# Antibody Fv variants against an SCP2 domain-containing protein

Target, an SCP2 domain-containing protein from Alicyclobacillaceae: METIDARTIFAGMKTQFDPSAAKGVNAKIVYELSGHDASSWTLSVQDGALDVCEGRDDGRVQAIVRMSSDDFVKVAMGKANPMTLFMTGKLKIEGDPFLAQKFQSFFKKPDNI

Starting Fv, numbered sequentially along each chain: VH: QVQLVQSGAEVKKPGSSVKVSCKASGGTISNYVISWVRQAPGQGLEWMGWILVSDGVTNYAQKFQGRVIITADESSNTAYMELNSLKSEDTAVYYCAKQKDDDNPGFDVPTLNGLDIWGQGTMVTVSS VL: DIVLTQTPLSLPVSLGDQASISCRSSQSLLYSYGDSYLHWYLQKPGQSPKLLIYKVSNRASGVPDRFSGSGSGTDFTLKISRVEAEDLGVYFCSQVYFVLSSTFGAGTKLELK

Folding the sequences together gives this model.
């Protein structure tokens, strides 16, 4: 049985990042993942450079995405729709939801099965 | 070529309900977010709500919450909008429309865009 | 709710004229890093609306390059560099607020003098 967790997903994000899509962007987004395998992650983009750190940055962040770790993994594996999670209260966005949308455009679609 | 074909015009009495259909051809409705928009005679456009067809998840404009029900039937490739407790001010052309997919769709945050394919419209007249 | 105010409500032109239509938002649509979900539609007489411009400045498929969109924050403009007969009709701006709501301007009727 192959199990993917949130840490594995975040560890791979640097290889999915497209610096040209993030030109001129200076932003921080925090992922607060709850449940059994709870964790916090700070993603920082500074003019096309991505940094991914475990832990919450208490400094100035523009958006916080809150969801369970299990739901985060399901979305990453294509097994849950983020629209459904948002509309049912299982995915919450504090701060700028449009930045959260934009931030996703910086990453190439994964070729995983 | 995706097309959306709507049911025909209806005349209704106040207090009744109307259910308008929107059938997709040239595409599979399960892949779409379908919005409903109305236009009163000589007036502008008013958004009513949307459905994510694959999951049956809906969102309604606050003005219509409690009166509108948006549904879909994947087997017939058709979306529906039902408006209850009709009043004369509900007289309008009702459109279904498909949300354009985002050019860079996200993985873990939802997106919506503009309405790129529209049905032909359904006139609903509410009169005493 | 975000109110979109269009001016003028009626724009008489001669064929070949430049035309400019304004859409003003009651609150800023300048979200982080410039994406504004502000769209333009054309409704020709007796027809349903057609998407013309999406996200301020992107032409929808099949839309001629004489149409251009611009703007930021609260002020947005649709320009037609050279009006043709098939351009006549009512132009609507609209905005989409994340996945939660959408509003439309009242429309601008482009018509012959």

All structures and binding outcomes here are predictions, with no affinity measurements behind them.

## CDR-H2 and the light-chain loops

The first variant, VH Val57Ala + VL Tyr31Lys + VL Val96Tyr, was predicted to diminish binding greatly relative to the starting design, which remained the baseline. VH Val57 had packed against target Thr84 and Met87, while VL Tyr31 and, marginally, VL Val96 had met target Phe98. The variant could not be placed reliably on the target. Lost hydrophobic packing or crowding by the new tyrosine may have contributed.

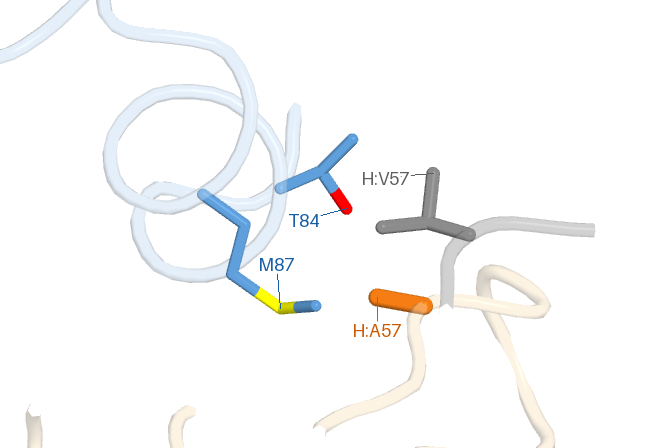
VH Val57Ala beside target Thr84 and Met87, with the old side chain gray, the new one orange and target residues blue. Each close-up shows one of several predicted models, with close polar atoms joined by dashes; the discussion ignores those that don't recur across predictions.

## CDR-H3 and its surroundings

With VH Asn104Tyr + Asp108Phe + Gly114His, computed binding went up sharply, and this became the baseline. VH Asp108 had hydrogen-bonded to target Tyr31. The phenylalanine instead nestled among target Ile9, Met13, Tyr31, Phe72, Val75 and Ala76, a largely nonpolar pocket where burying a charge would probably be costly. VH Tyr104 only grazed target Ser105 and Phe107, where asparagine had packed on Ser105, and VH position 114 made no lasting contact either way. The gain could not be assigned to one mutation.

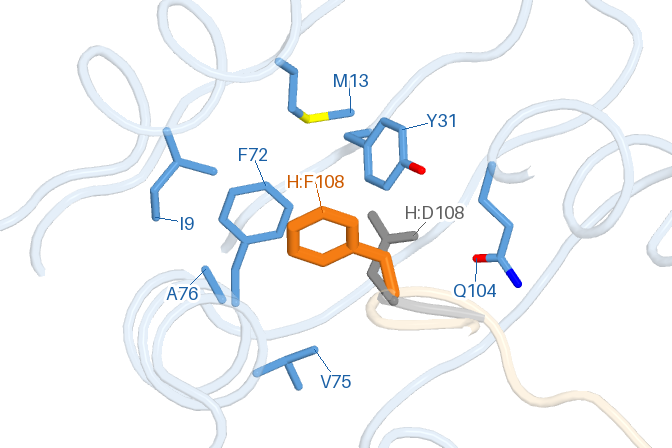
VH Asp108Phe among target Ile9, Met13, Tyr31, Phe72, Val75 and Ala76.

VH Gln99Asn was expected to enhance affinity and was carried forward. Neither amide kept contact with the target, although VH Asp103 now packed against target Lys109. The shorter side chain at the base of CDR-H3 may have adjusted the loop, but the contacts offered no direct explanation.

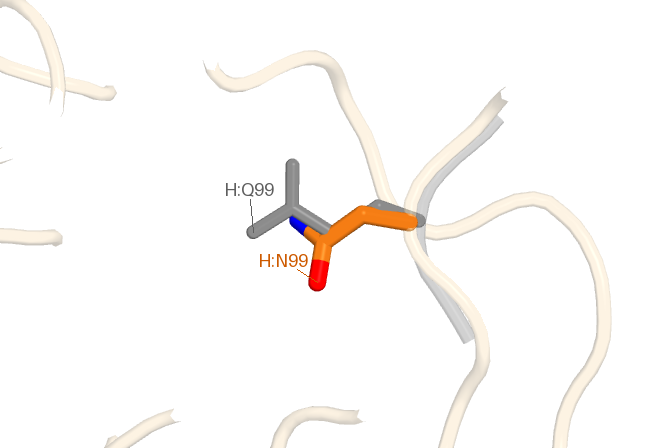
VH Gln99Asn, with no target residue near enough to be drawn.

The predicted effect of VH Tyr32Leu + Asp101Glu + Gly106Phe was positive, and all three joined the baseline. VH positions 32 and 101 had no persistent target contact before or after. VH Gly106 had just brushed target Val75 and Ala76, whereas phenylalanine lay against target Gly12, Met13, Gln16 and Phe107. VH Pro105 also settled onto target Phe107, Lys108 and Lys109, while VH Asp103 and Tyr104 let go of Lys109. A ring covering this helix and loop surface was a plausible, though unisolated, source of the gain.

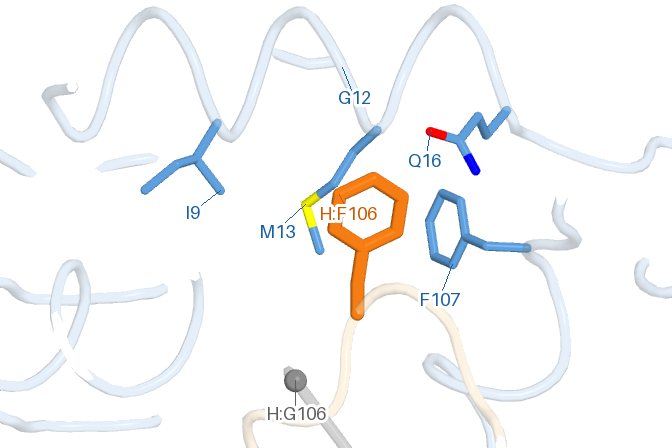
VH Gly106Phe near target Gly12, Met13, Gln16 and Phe107, with the old binder laid onto the new pose.

## The central patch and its borders

VH Leu52Lys + VH Leu112Arg + VL Phe98Leu was predicted to be highly damaging and was dropped. VH Leu52 had rested on target Asn81, and VH Leu112 had skimmed target Met83. VL Phe98, in CDR-L3, had packed among target Phe86, Ile93, Pro97, Phe98 and Gln101. No dependable complex emerged, perhaps because the variant both removed that ring and brought positive charges near a hydrophobic surface.

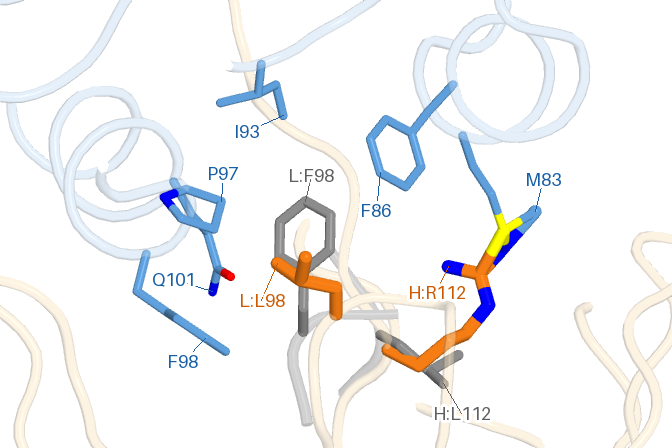
VL Phe98Leu and VH Leu112Arg with target Met83, Phe86, Ile93, Pro97, Phe98 and Gln101.

Computed binding fell steeply with VH Val57Phe + Tyr104Glu + Phe106Ile, so the baseline stayed. The larger VH Phe57 kept target Thr84 but exchanged Met87 for Thr88. VH Glu104 lost the tyrosine's packing on target Gln104 and Ser105. VH Ile106 left the patch around target Met13 for Lys109 and Pro110, suggesting that hydrophobicity alone might not hold it there.

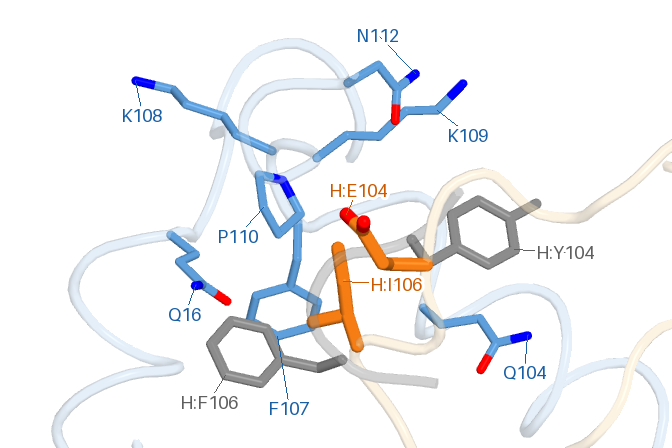
VH Phe106Ile and Tyr104Glu near target Gln16, Gln104, Phe107, Lys109 and Pro110.

VH Val57Ile + VH Leu112Asp + VL Ser32Arg was expected to reduce affinity considerably and was not kept. VH Ile57 retained target Met87 but lost Thr84. VH Asp112 faintly touched target Gln101, where leucine had grazed Met83. VL Ser32 had brushed target Asp96, yet arginine formed no lasting salt bridge to it. The new charges had no evident partners to repay any loss of hydration.

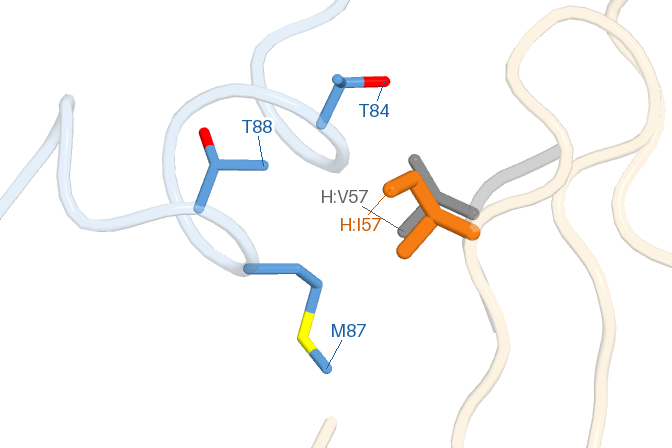
VH Val57Ile beside target Thr84, Met87 and Thr88.

On its own, VL Phe98Tyr had a negative predicted effect and was set aside. Tyrosine reached the same target residues as phenylalanine: Phe86, Ile93, Pro97, Phe98 and Gln101. Its hydroxyl gained no hydrogen bond to the target and may have fitted poorly in this mostly nonpolar site. Some CDR-H3 packing also disappeared, including VH Phe106 against target Gly12.

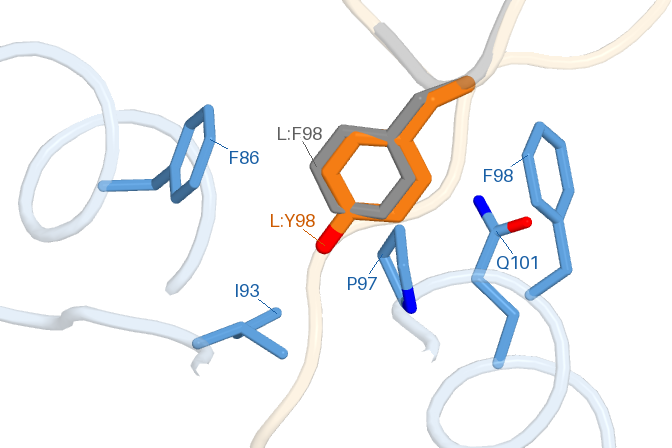
VL Phe98Tyr among target Phe86, Ile93, Pro97, Phe98 and Gln101.

Reverting a single residue, VH Tyr104Asn, was predicted to diminish binding, so tyrosine stayed. Asparagine hydrogen-bonded to the backbone of target Phe107, and VH Asp103 gained a salt bridge to target Lys109. However, the tyrosine's packing on target Gln104 and Ser105 went, as did that of VH Pro105 on target Phe107 and Lys108. The polar gains apparently did not make up for this.

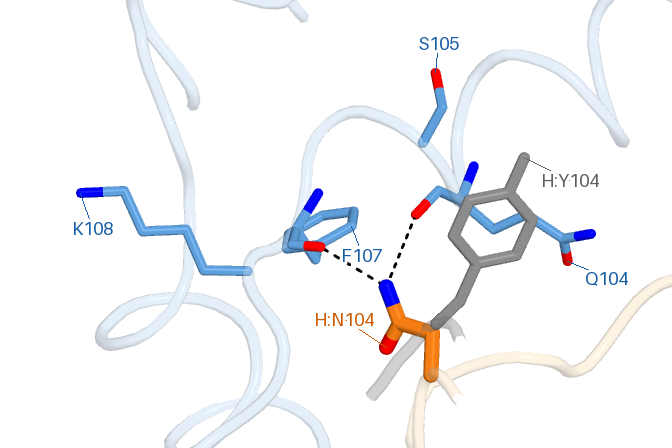
VH Tyr104Asn beside target Gln104, Ser105, Phe107 and Lys108.

VL Val99Asp sent computed binding far down and was discarded. Valine had packed against target Met83 and Phe86, whereas aspartate made only glancing contact with these and Met87. Neighboring VL Phe98 and VH Thr111 both lost target Gln101. A carboxylate probably suited this patch badly, since methionine and phenylalanine offer little to replace the water it sheds.

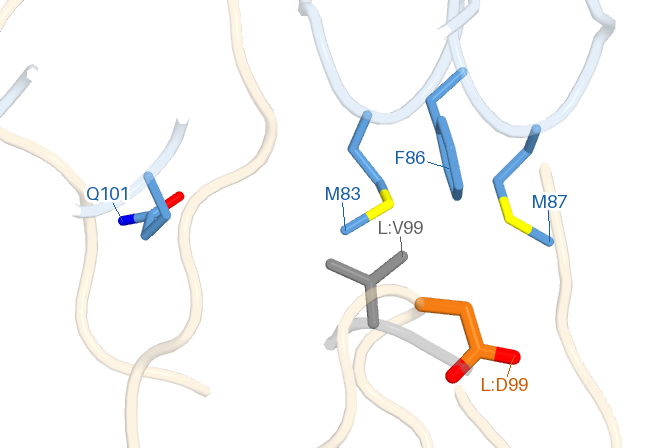
VL Val99Asp near target Met83, Phe86, Met87 and Gln101.

## CDR-H3 and the pocket around target Tyr31

VH Phe106Gly + Phe108Thr + His114Gly was expected to reduce affinity greatly, leaving the baseline unchanged. Glycine at VH 106 gave up the ring's whole patch and merely grazed target Gln104, and VH Pro105 slipped off target Phe107 and Lys108. VH Thr108 covered less of its pocket, packing on target Tyr31 and Phe72, but hydrogen-bonded to Tyr31 and Gln104. VH position 114 still had no steady contact.

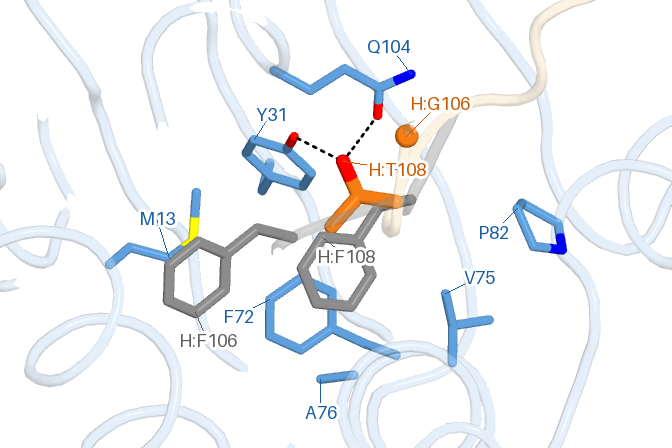
VH Phe108Thr and Phe106Gly with target Met13, Tyr31, Phe72, Val75, Ala76 and Gln104.

VH Phe108Thr alone was predicted to be tolerated, with essentially no change, and the baseline kept phenylalanine. Threonine lost target Ile9, Met13 and Ala76 but still packed on Phe72 and Val75, preserved the backbone hydrogen bond to target Gln104, and added a hydrogen bond to target Tyr31. That bond may have offset the smaller contact surface. The preceding variant's loss therefore probably involved VH position 106 or 114, with the contacts pointing to 106.

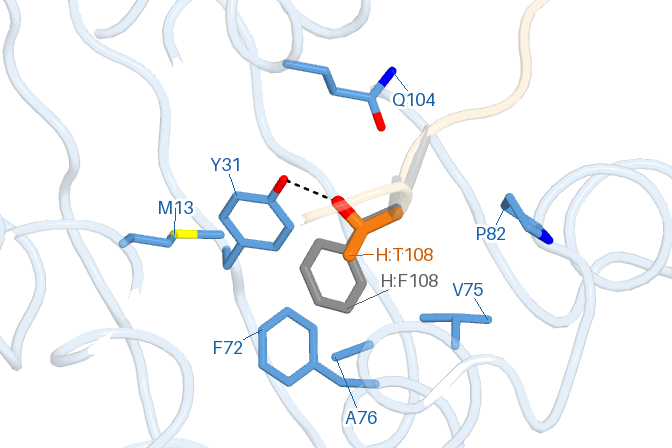
VH Phe108Thr near target Met13, Tyr31, Phe72, Val75, Ala76 and Gln104.

## Across the heavy- and light-chain contacts

For VH Asp55Ile + Tyr104Phe + Thr111Tyr, the predicted effect was strongly negative, and none was retained. VH Ile55 still packed on target Thr84 but could not make the aspartate's hydrogen bond to it. VH Phe104 kept target Ser105 and lost Gln104, while VH Tyr111 met target Gln101 as threonine had. These modest contact changes did not fully explain so large a drop.

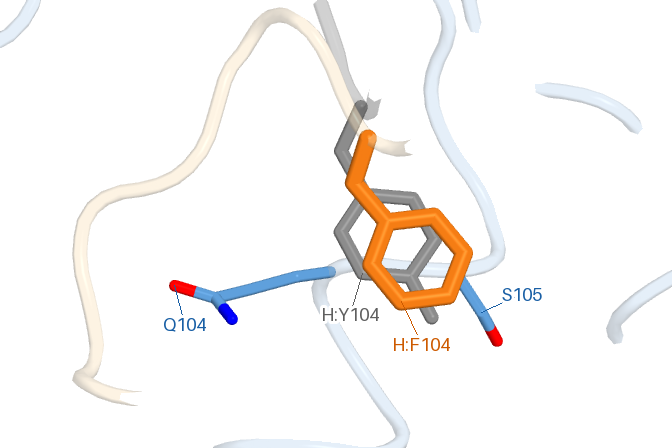
VH Tyr104Phe beside target Gln104 and Ser105.

VH Phe106Trp + VL Ser32Thr + VL Phe98Leu was predicted to diminish binding severely and was rejected. Despite its size, VH Trp106 kept only target Met13 and Phe107, losing Gly12 and Gln16. VL Thr32 lost the faint contact with target Asp96. VL Leu98 held target Pro97 and Phe98 but no longer reached Phe86, Ile93 or Gln101. Both replacements for phenylalanine seemed to fit less well, though their costs could not be separated.

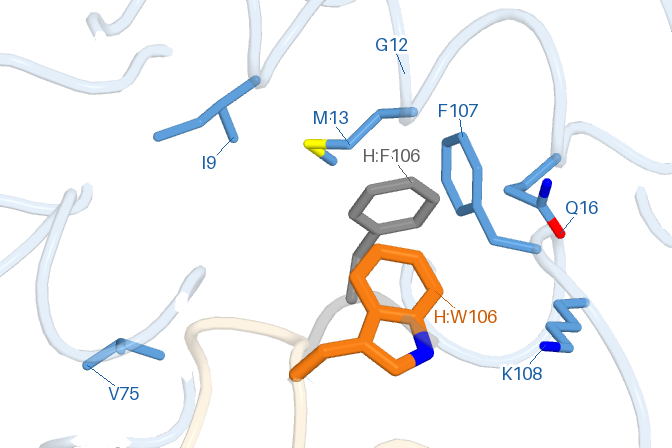
VH Phe106Trp near target Gly12, Met13, Gln16 and Phe107.

Computed binding went down with VH Val109Glu, and valine was retained. It had packed on target Val65, Ala100, Gln101 and Gln104, with a backbone hydrogen bond to Gln104. Glutamate gained a hydrogen bond to target Tyr31 but lost Val65 and both interactions with Gln104, while VH Pro105 left target residues 107 to 109. Accommodating a long, charged side chain probably disturbed the loop's seating.

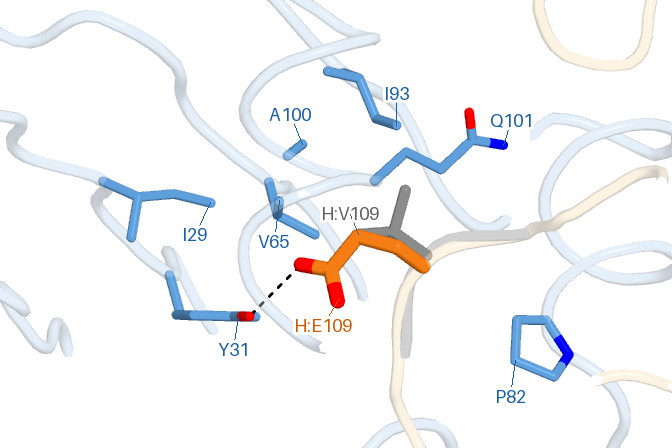
VH Val109Glu among target Tyr31, Val65, Ile93, Ala100 and Gln101.

VH Trp50Leu + VH Leu112Ile + VL Tyr37Val was predicted to be very damaging and was not adopted. VH Trp50 had covered target Met83 and Met87, whereas leucine scarcely reached Met87. VH Ile112 packed more firmly on target Met83, and VL Val37 lost the tyrosine's slight contact with target Gln101. Removing the broad indole from the methionines was a likely contributor, although it was not tested alone.

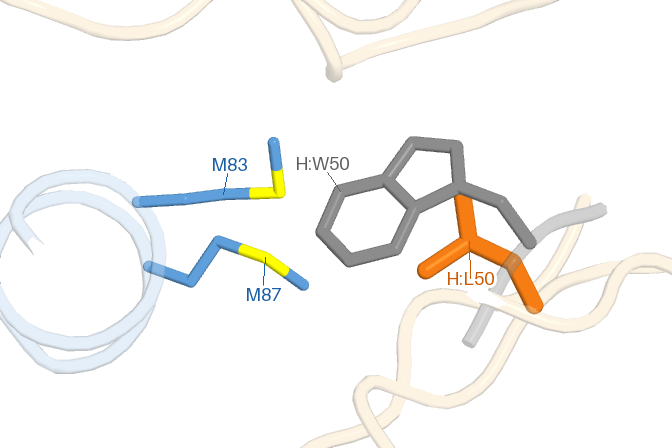
VH Trp50Leu beside target Met83 and Met87.

VH Thr111Val + VL Asp35Glu + VL Phe98Thr was expected to reduce affinity markedly, and the baseline stood. VH Val111 added target Phe98 to its contact with Gln101, and VL Glu35 preserved the salt bridge to target Lys102. VL Thr98 kept only target Pro97 and Phe98, losing Phe86, Ile93 and Gln101. The binder also shifted on the target, possibly because the smaller residue no longer anchored CDR-L3.

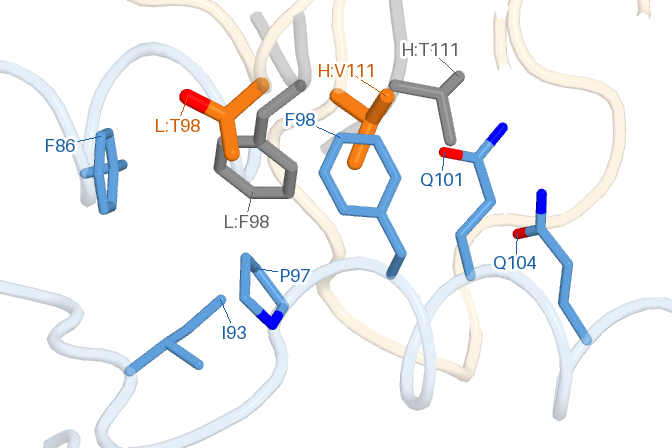
VL Phe98Thr and VH Thr111Val with target Phe86, Ile93, Pro97, Phe98 and Gln101.

## The whole interface

The best design carried VH Tyr32Leu + Gln99Asn + Asp101Glu + Asn104Tyr + Gly106Phe + Asp108Phe + Gly114His, with VL unchanged. It was predicted to bind far better than the start, with a confidently modelled interface.

Final Fv: VH: QVQLVQSGAEVKKPGSSVKVSCKASGGTISNLVISWVRQAPGQGLEWMGWILVSDGVTNYAQKFQGRVIITADESSNTAYMELNSLKSEDTAVYYCAKNKEDDYPFFFVPTLNHLDIWGQGTMVTVSS VL: DIVLTQTPLSLPVSLGDQASISCRSSQSLLYSYGDSYLHWYLQKPGQSPKLLIYKVSNRASGVPDRFSGSGSGTDFTLKISRVEAEDLGVYFCSQVYFVLSSTFGAGTKLELK

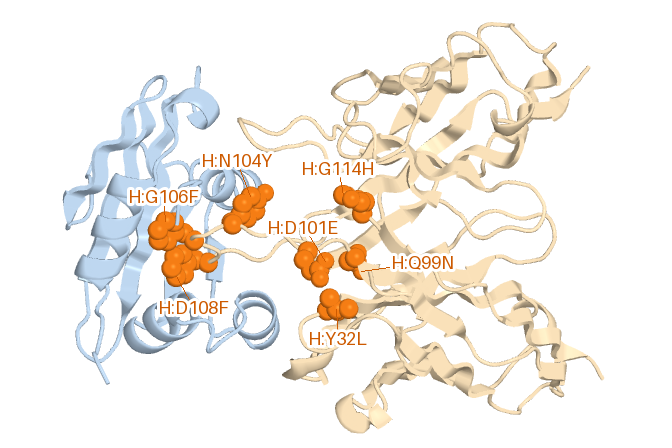
The final complex, with the target pale blue, the binder pale orange and side chains that differ from the start as orange spheres.

The predictions favored close nonpolar packing on the target surface formed by Met83, Phe86, Met87, Ile93, Pro97 and Phe98. Single mutations supported phenylalanine over tyrosine at VL 98 and valine over aspartate at VL 99. VH Trp50 and Val57 covered the target's methionine patch, though they were changed only in combinations.

In CDR-H3, the predictions favored tyrosine at VH 104 against target Gln104 and Ser105, compact valine at VH 109, and asparagine at VH 99, away from the target. Phenylalanine at VH 106, against target Gly12, Met13 and Gln16, appeared useful but was never isolated. The pocket at VH 108 accepted phenylalanine and threonine about equally, so an aromatic ring was not required there.

The favored design also kept backbone hydrogen bonds from CDR-H3 to target Gln101 and Gln104, along with polar links from VH Asp55 to target Thr84, VL Tyr33 to the backbone of target Asn26, and VL Asp35 to target Lys102. The predictions argued against placing charges on the nonpolar patches, shrinking VL Phe98, or giving up CDR-H3 packing at positions 104 and 109 in exchange for a new hydrogen bond.